Biochemist: The target is a DUF5626 domain-containing protein from Levilactobacillus, possibly just one domain of it, and the design is an 80-residue minibinder.

The target sequence is: MPTTASAASWHKGTPKALRGSWKRSYKQNGAKQTIHFKVTAKSIAEYRTGWASTNLTNVKYQKVSAGTYKLKGTYHNGNLTKKNSHMKIKKSHGKVTYKFSWSSSYSYLGWYHK

The starting binder is: MKVEGNTLTIDLKDGLSASVQAEAVKLFKKLLKTGKPGVKAKIKLKNGDEFEFTADPSKSDAENLKSFKKSLRNLKPEMQ

Structure prediction before any mutation:
């Protein structure tokens, strides 16, 4: 019900429609790499073998439109943190993509599938 | 960018160039050498977002500096 919707309240946790384990694969130096994107009731994680995980905790969300969500929380990557981090997640045709607000769209809106 | 107490503040108004990275690393190394508790860096993006790197007191200065360098390198793609 968007009217002046930028003032809408934030829901605790993550959207049910996004929850689960999502993945996408690519080749790097001739080897298959799989990036995992996991959404639980309370958190979001992106990880791949051999790399530090990116995590969003203390998550809240808003549904912007069908299949499009804004989320906020605390970003973690090793010793690096950012409170009040924002991200956008799109779900379309059974796949998801995301970006953090500080990333350009160039940081790859690759589509993750189950 | 500036050091105040235990904190290095890095303002990335013009982005994270190689020279900005090198200066940040140099200043953070100096700060670690002081031996002050709670050493950290605040990294301010052009859009007002702020990342915080916190030195691990259980690790050596060299290990903390390596982690700091890696954190700066990992931020560069996220800002573009």

What does the site look like?

Structural biologist: It spans strands and loops. Binder strand 4 makes backbone hydrogen bonds with target N79 and T81, while side chains from strands 3 and 4 and helix 2 meet target Y75, L80, K82 and W102. Every structure and binding outcome here is computed, not measured in an experiment.

Biochemist: Call the best design so far the parent. What does the first trial, N47D in a binder loop, do?

Structural biologist: It scores above the start and becomes the parent. The asparagine only grazes target S101 and W102, the aspartate has no lasting contact, and binder L45 loses its contact with target W102. The contacts don't explain the gain.

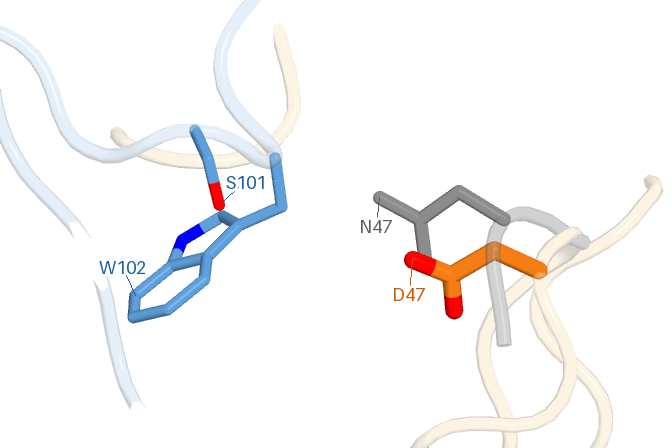
N47D near target S101 and W102, with the old side chain in gray, the new one in orange and target residues in blue. Dashes in these pictures mark polar contacts in a single prediction; the text goes by what most predictions agree on, which may be fewer bonds.

Biochemist: What about F51Q, on strand 4?

Structural biologist: The modelled interface deteriorates sharply. The phenylalanine lies against target Y75, L80, K82 and W102, and with glutamine the binder cannot be placed reliably. A polar amide probably cannot replace a ring on this largely nonpolar patch.

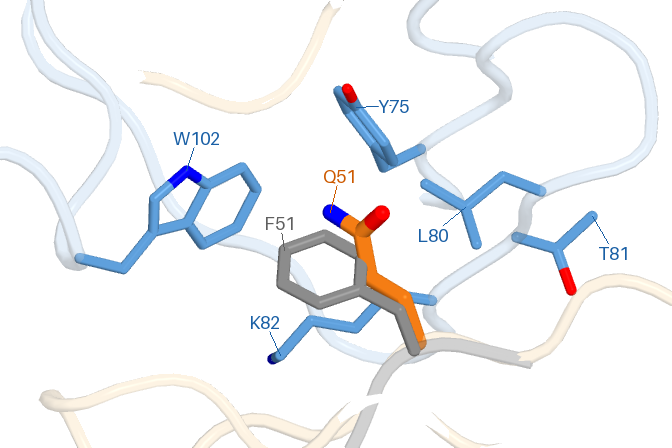
F51Q laid onto the parent's pose, with target Y75, L80, K82 and W102.

Biochemist: And E78L, in helix 2?

Structural biologist: It underperforms the parent in silico. In that parent, the glutamate hydrogen-bonds to target Y75 and W102, rests against F100 and lies near the like-charged E46, while its backbone bonds to target S103. Leucine touches target W102 and Y106 instead, and binder Q80 loses a backbone bond to target S104. Nonpolar contact seems a poor trade for those bonds.

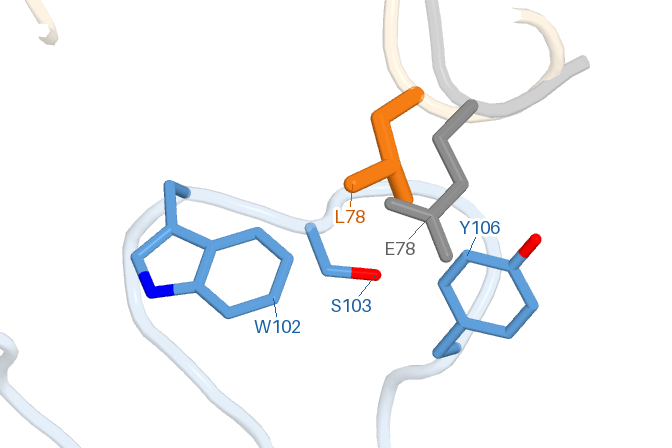
E78L, with the parent laid onto the new pose, beside target W102, S103 and Y106.

Biochemist: How does L45V, on strand 3, fare?

Structural biologist: It is less likely to bind, by the model. The parent's leucine leans on target K82, whereas valine keeps no consistent contact, probably because it is too short.

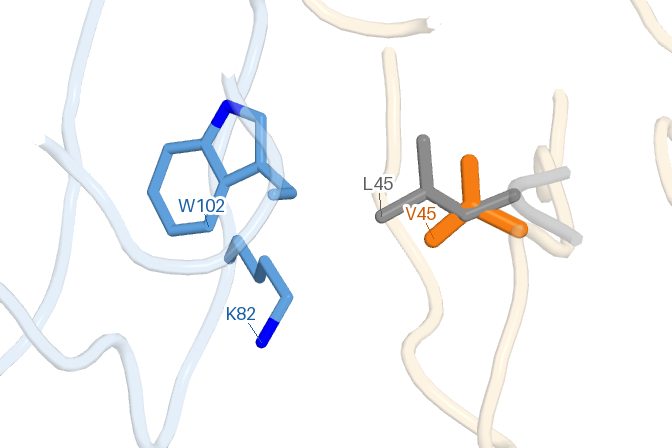
L45V with target K82 and W102.

Biochemist: Back on strand 4, what does F51Y do?

Structural biologist: It scores far below the parent. No dependable pose replaces the phenylalanine's fit against target Y75, L80, K82 and W102. Tyrosine adds only a hydroxyl, so, taken with glutamine, it suggests that this spot tolerates polar groups poorly.

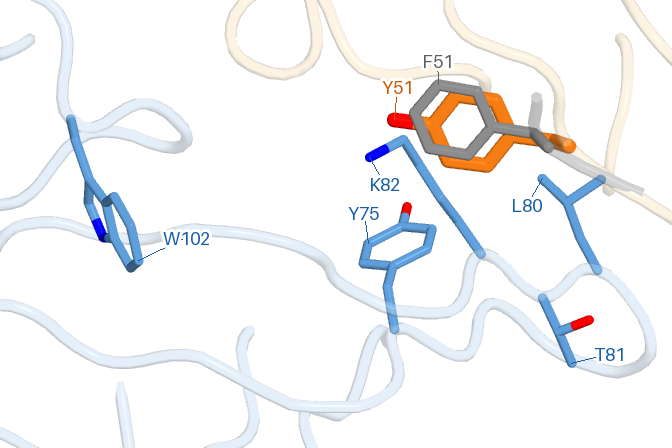
F51Y with target Y75, L80, K82 and W102.

Biochemist: What happens with E78M?

Structural biologist: The modelled interface deteriorates. Methionine lies against target F100 and W102, but the glutamate's hydrogen bonds are gone. Length and flexibility apparently aren't enough.

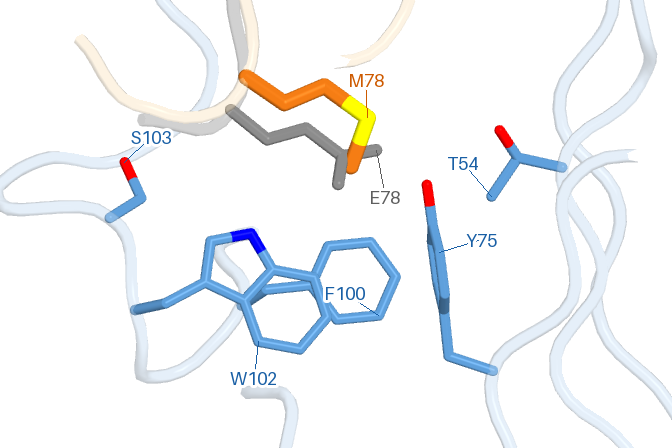
E78M with target Y75, F100, W102 and S103.

Biochemist: And E78S?

Structural biologist: That scores below the parent too. Of the glutamate's contacts, only the backbone bond to target S103 survives. Serine is polar, but presumably cannot reach target Y75.

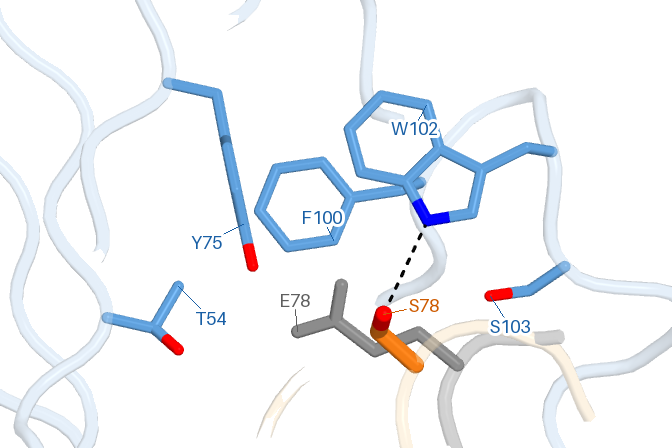
E78S with target Y75, F100, W102 and S103.

Biochemist: What comes of F53Q, on strand 4?

Structural biologist: The design is much less likely to bind, by the model. The ring covers target N79 and L80, and the glutamine variant has no trustworthy placement. Losing nonpolar cover over that leucine is a plausible cause.

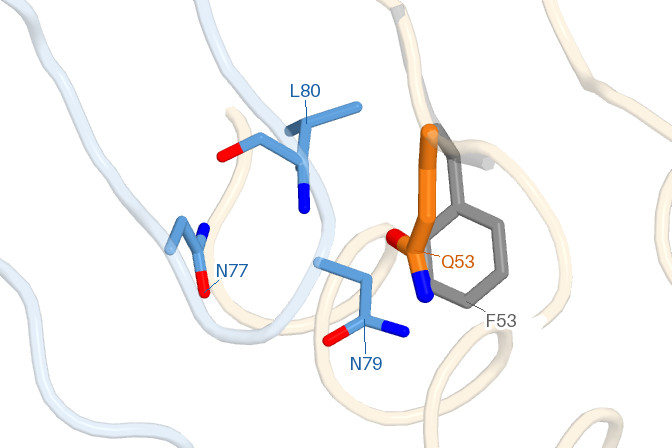
F53Q laid onto the parent's pose, with target N77, N79 and L80.

Biochemist: How about L75Y, in helix 2?

Structural biologist: It underperforms badly in silico. The binder's leucine meets target L80, but with tyrosine the model cannot settle on a pose. The larger, more polar side chain may not fit there.

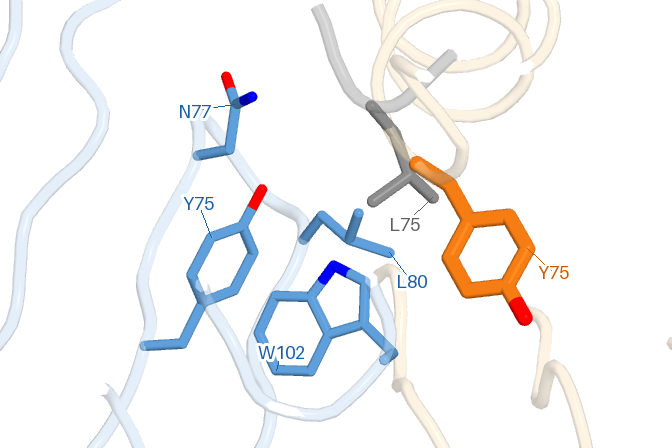
L75Y with target Y75, N77, L80 and W102.

Biochemist: What does I43S do, on strand 3?

Structural biologist: It scores far below the parent. The isoleucine only brushes target L80, yet serine leaves the binder's placement uncertain. So faint a contact hardly explains that, and the isoleucine may instead support the binder's own core.

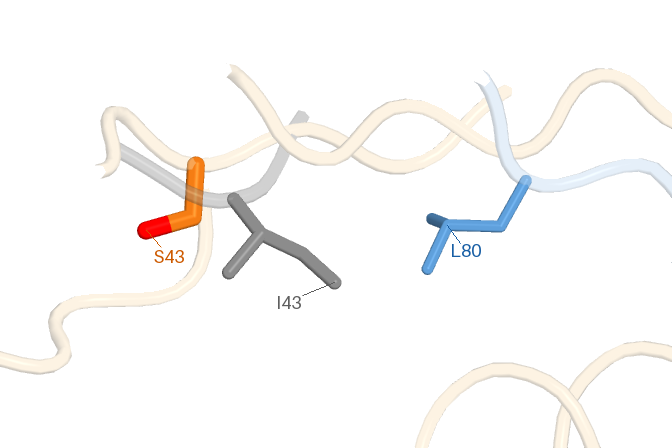
I43S laid onto the parent's pose, with target L80.

Biochemist: And L45R, on the same strand?

Structural biologist: The modelled interface deteriorates severely. Leucine touches target K82, while arginine yields no reliable pose. A long, positive side chain could repel that lysine or disturb the nearby packing.

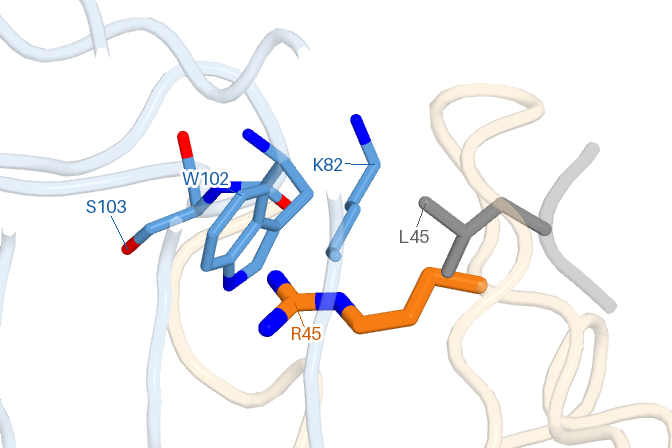
L45R laid onto the parent's pose, with target K82, W102 and S103.

Biochemist: What is the effect of L75V?

Structural biologist: By the model, it is less likely to bind. Valine still touches target L80, but the binder shifts, losing hydrogen bonds from its E78 to target W102 and from its Q80 backbone to target S104. Together with the tyrosine result, this suggests that leucine's size and shape matter.

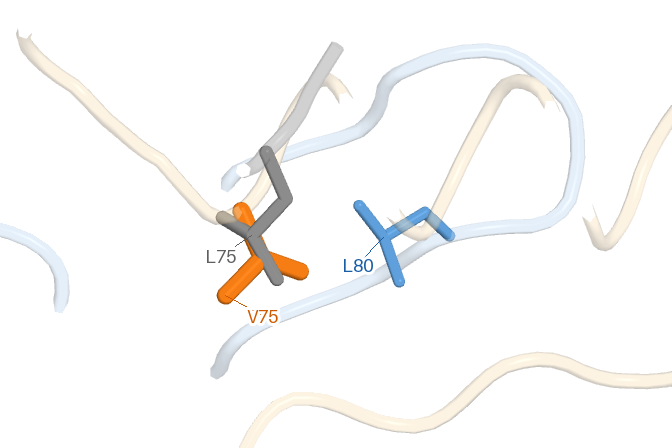
L75V, with the parent laid onto the new pose, beside target L80.

Biochemist: What about P77E, in helix 2?

Structural biologist: It far outperforms the parent in silico and is carried forward with N47D. Proline touches only target Y108. Glutamate forms a salt bridge with target R48, lies against W51 and Y108, and hydrogen-bonds to Y108. Elsewhere, binder L45 regains target W102, binder E78 trades its bond to target W102 for one to target T54, and binder Q80 loses a backbone bond to target S104. The charge pairing probably helps, though removing proline from a helix may also contribute.

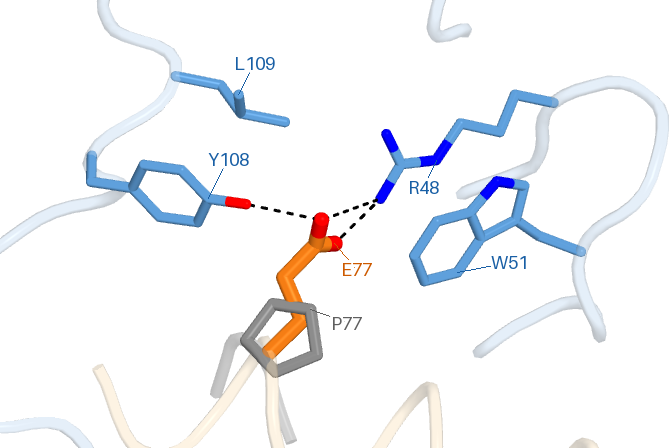
P77E with target R48, W51, Y108 and L109.

Biochemist: How does E78M do on this new parent?

Structural biologist: It scores far below it. Glutamate here hydrogen-bonds to target T54 and Y75 and nestles against Y75 and F100. Methionine touches target Y75, W102 and Y106, with backbone bonds to S103 and S105, but lacks those side-chain bonds. Binder L45, N74 and L75 also lose contacts with target W102, A52 and L80, respectively.

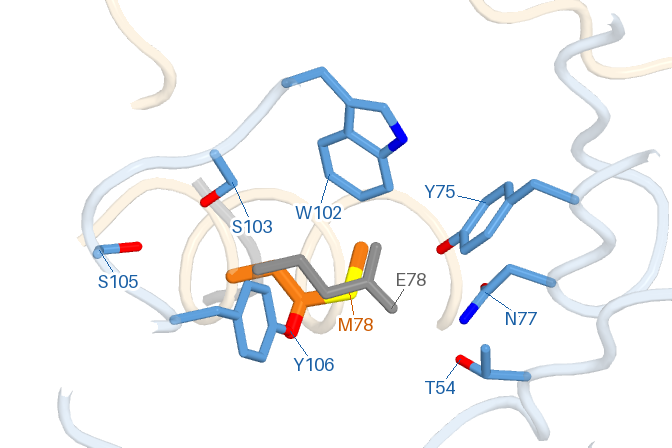
E78M with target T54, Y75, W102, S103, S105 and Y106.

Biochemist: And E78V?

Structural biologist: The model makes it much less likely to bind. Valine keeps just the backbone bond to target S103, and target W102 touches binder M79 in place of L45. Again, the missing polar reach is a likely cause.

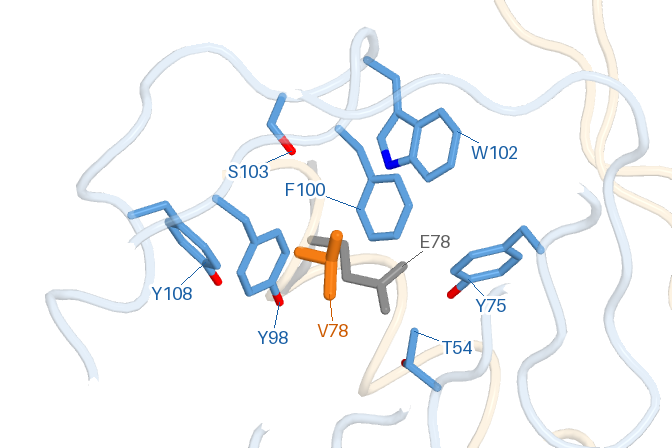
E78V with target T54, Y75, F100, W102 and S103.

Biochemist: And E78Q?

Structural biologist: The modelled interface improves, so this change joins the parent. Glutamine keeps the glutamate's contacts with target T54, Y75, F100 and S103, although binder T54 loses a backbone-to-backbone bond with target N79 and binder Q80 leaves target Y108. No added contact explains the gain. My inference is that glutamine preserves the hydrogen bonds while removing a negative charge near target E46.

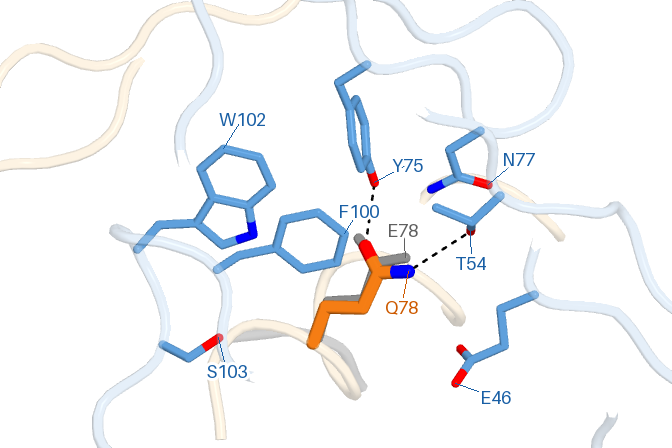
E78Q with target E46, T54, Y75, F100 and S103.

Biochemist: What does D49E do, on strand 4?

Structural biologist: It scores about level with the parent and isn't kept. Both acids rest against target K82 and form a salt bridge with it, so the extra length seems to add nothing.

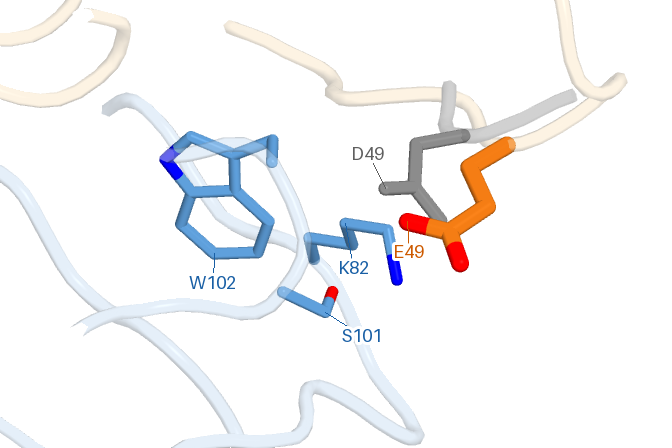
D49E with target K82, S101 and W102.

Biochemist: How about R73M, in helix 2?

Structural biologist: It is about as likely to bind, by the model, and arginine stays. Either side chain lies against target W51, which suggests that this contact doesn't need the charge.

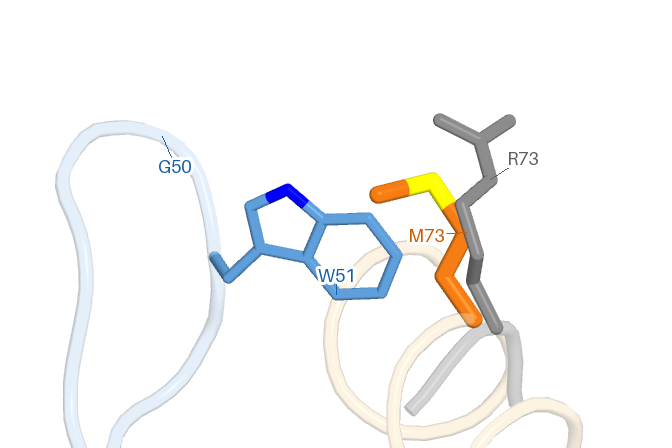
R73M with target G50 and W51.

Biochemist: And D56E, in a loop?

Structural biologist: It performs much like the parent in silico and isn't carried forward. Aspartate scarcely reaches target N79, while glutamate touches it and makes a hydrogen bond. That bond may merely replace one with water.

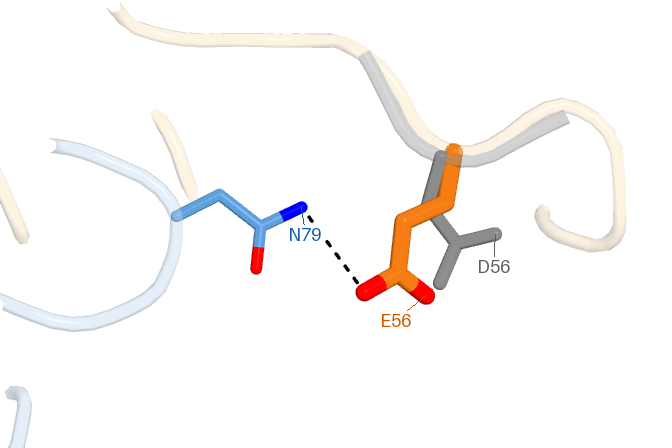
D56E with target N79.

Biochemist: Which design is best overall?

Structural biologist: The one carrying N47D, P77E and E78Q. It scores far above the start, and its interface is predicted with confidence.

Its sequence is: MKVEGNTLTIDLKDGLSASVQAEAVKLFKKLLKTGKPGVKAKIKLKDGDEFEFTADPSKSDAENLKSFKKSLRNLKEQMQ

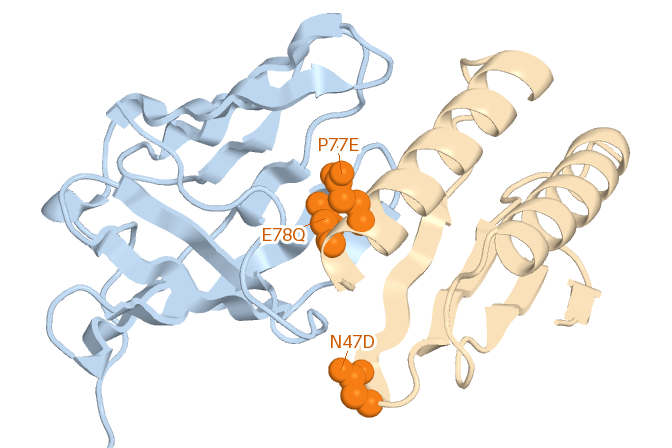
The whole final complex, with the target in pale blue, the binder in pale orange and side chains that differ from the start as orange spheres.

Biochemist: So what does this target want from a binder?

Structural biologist: The predictions favor a closely fitted nonpolar center: binder F51 against target Y75, L80, K82 and W102, binder F53 and L75 over target L80, and binder L45 against target W102, with binder I43 perhaps supporting the fold. They disfavor the polar or charged replacements tried at these positions, and even shortening either leucine to valine.

Around that center, the favored design pairs its strand 4 backbone with target T81 and places acids at binder positions 49 and 77, opposite target K82 and R48. Positions 49, 56 and 73 each tolerate the one alternative tried. At binder position 78, the predictions favor a side chain that can reach and hydrogen-bond to target T54 and Y75, preferably neutral glutamine, and they argue against short or nonpolar ones.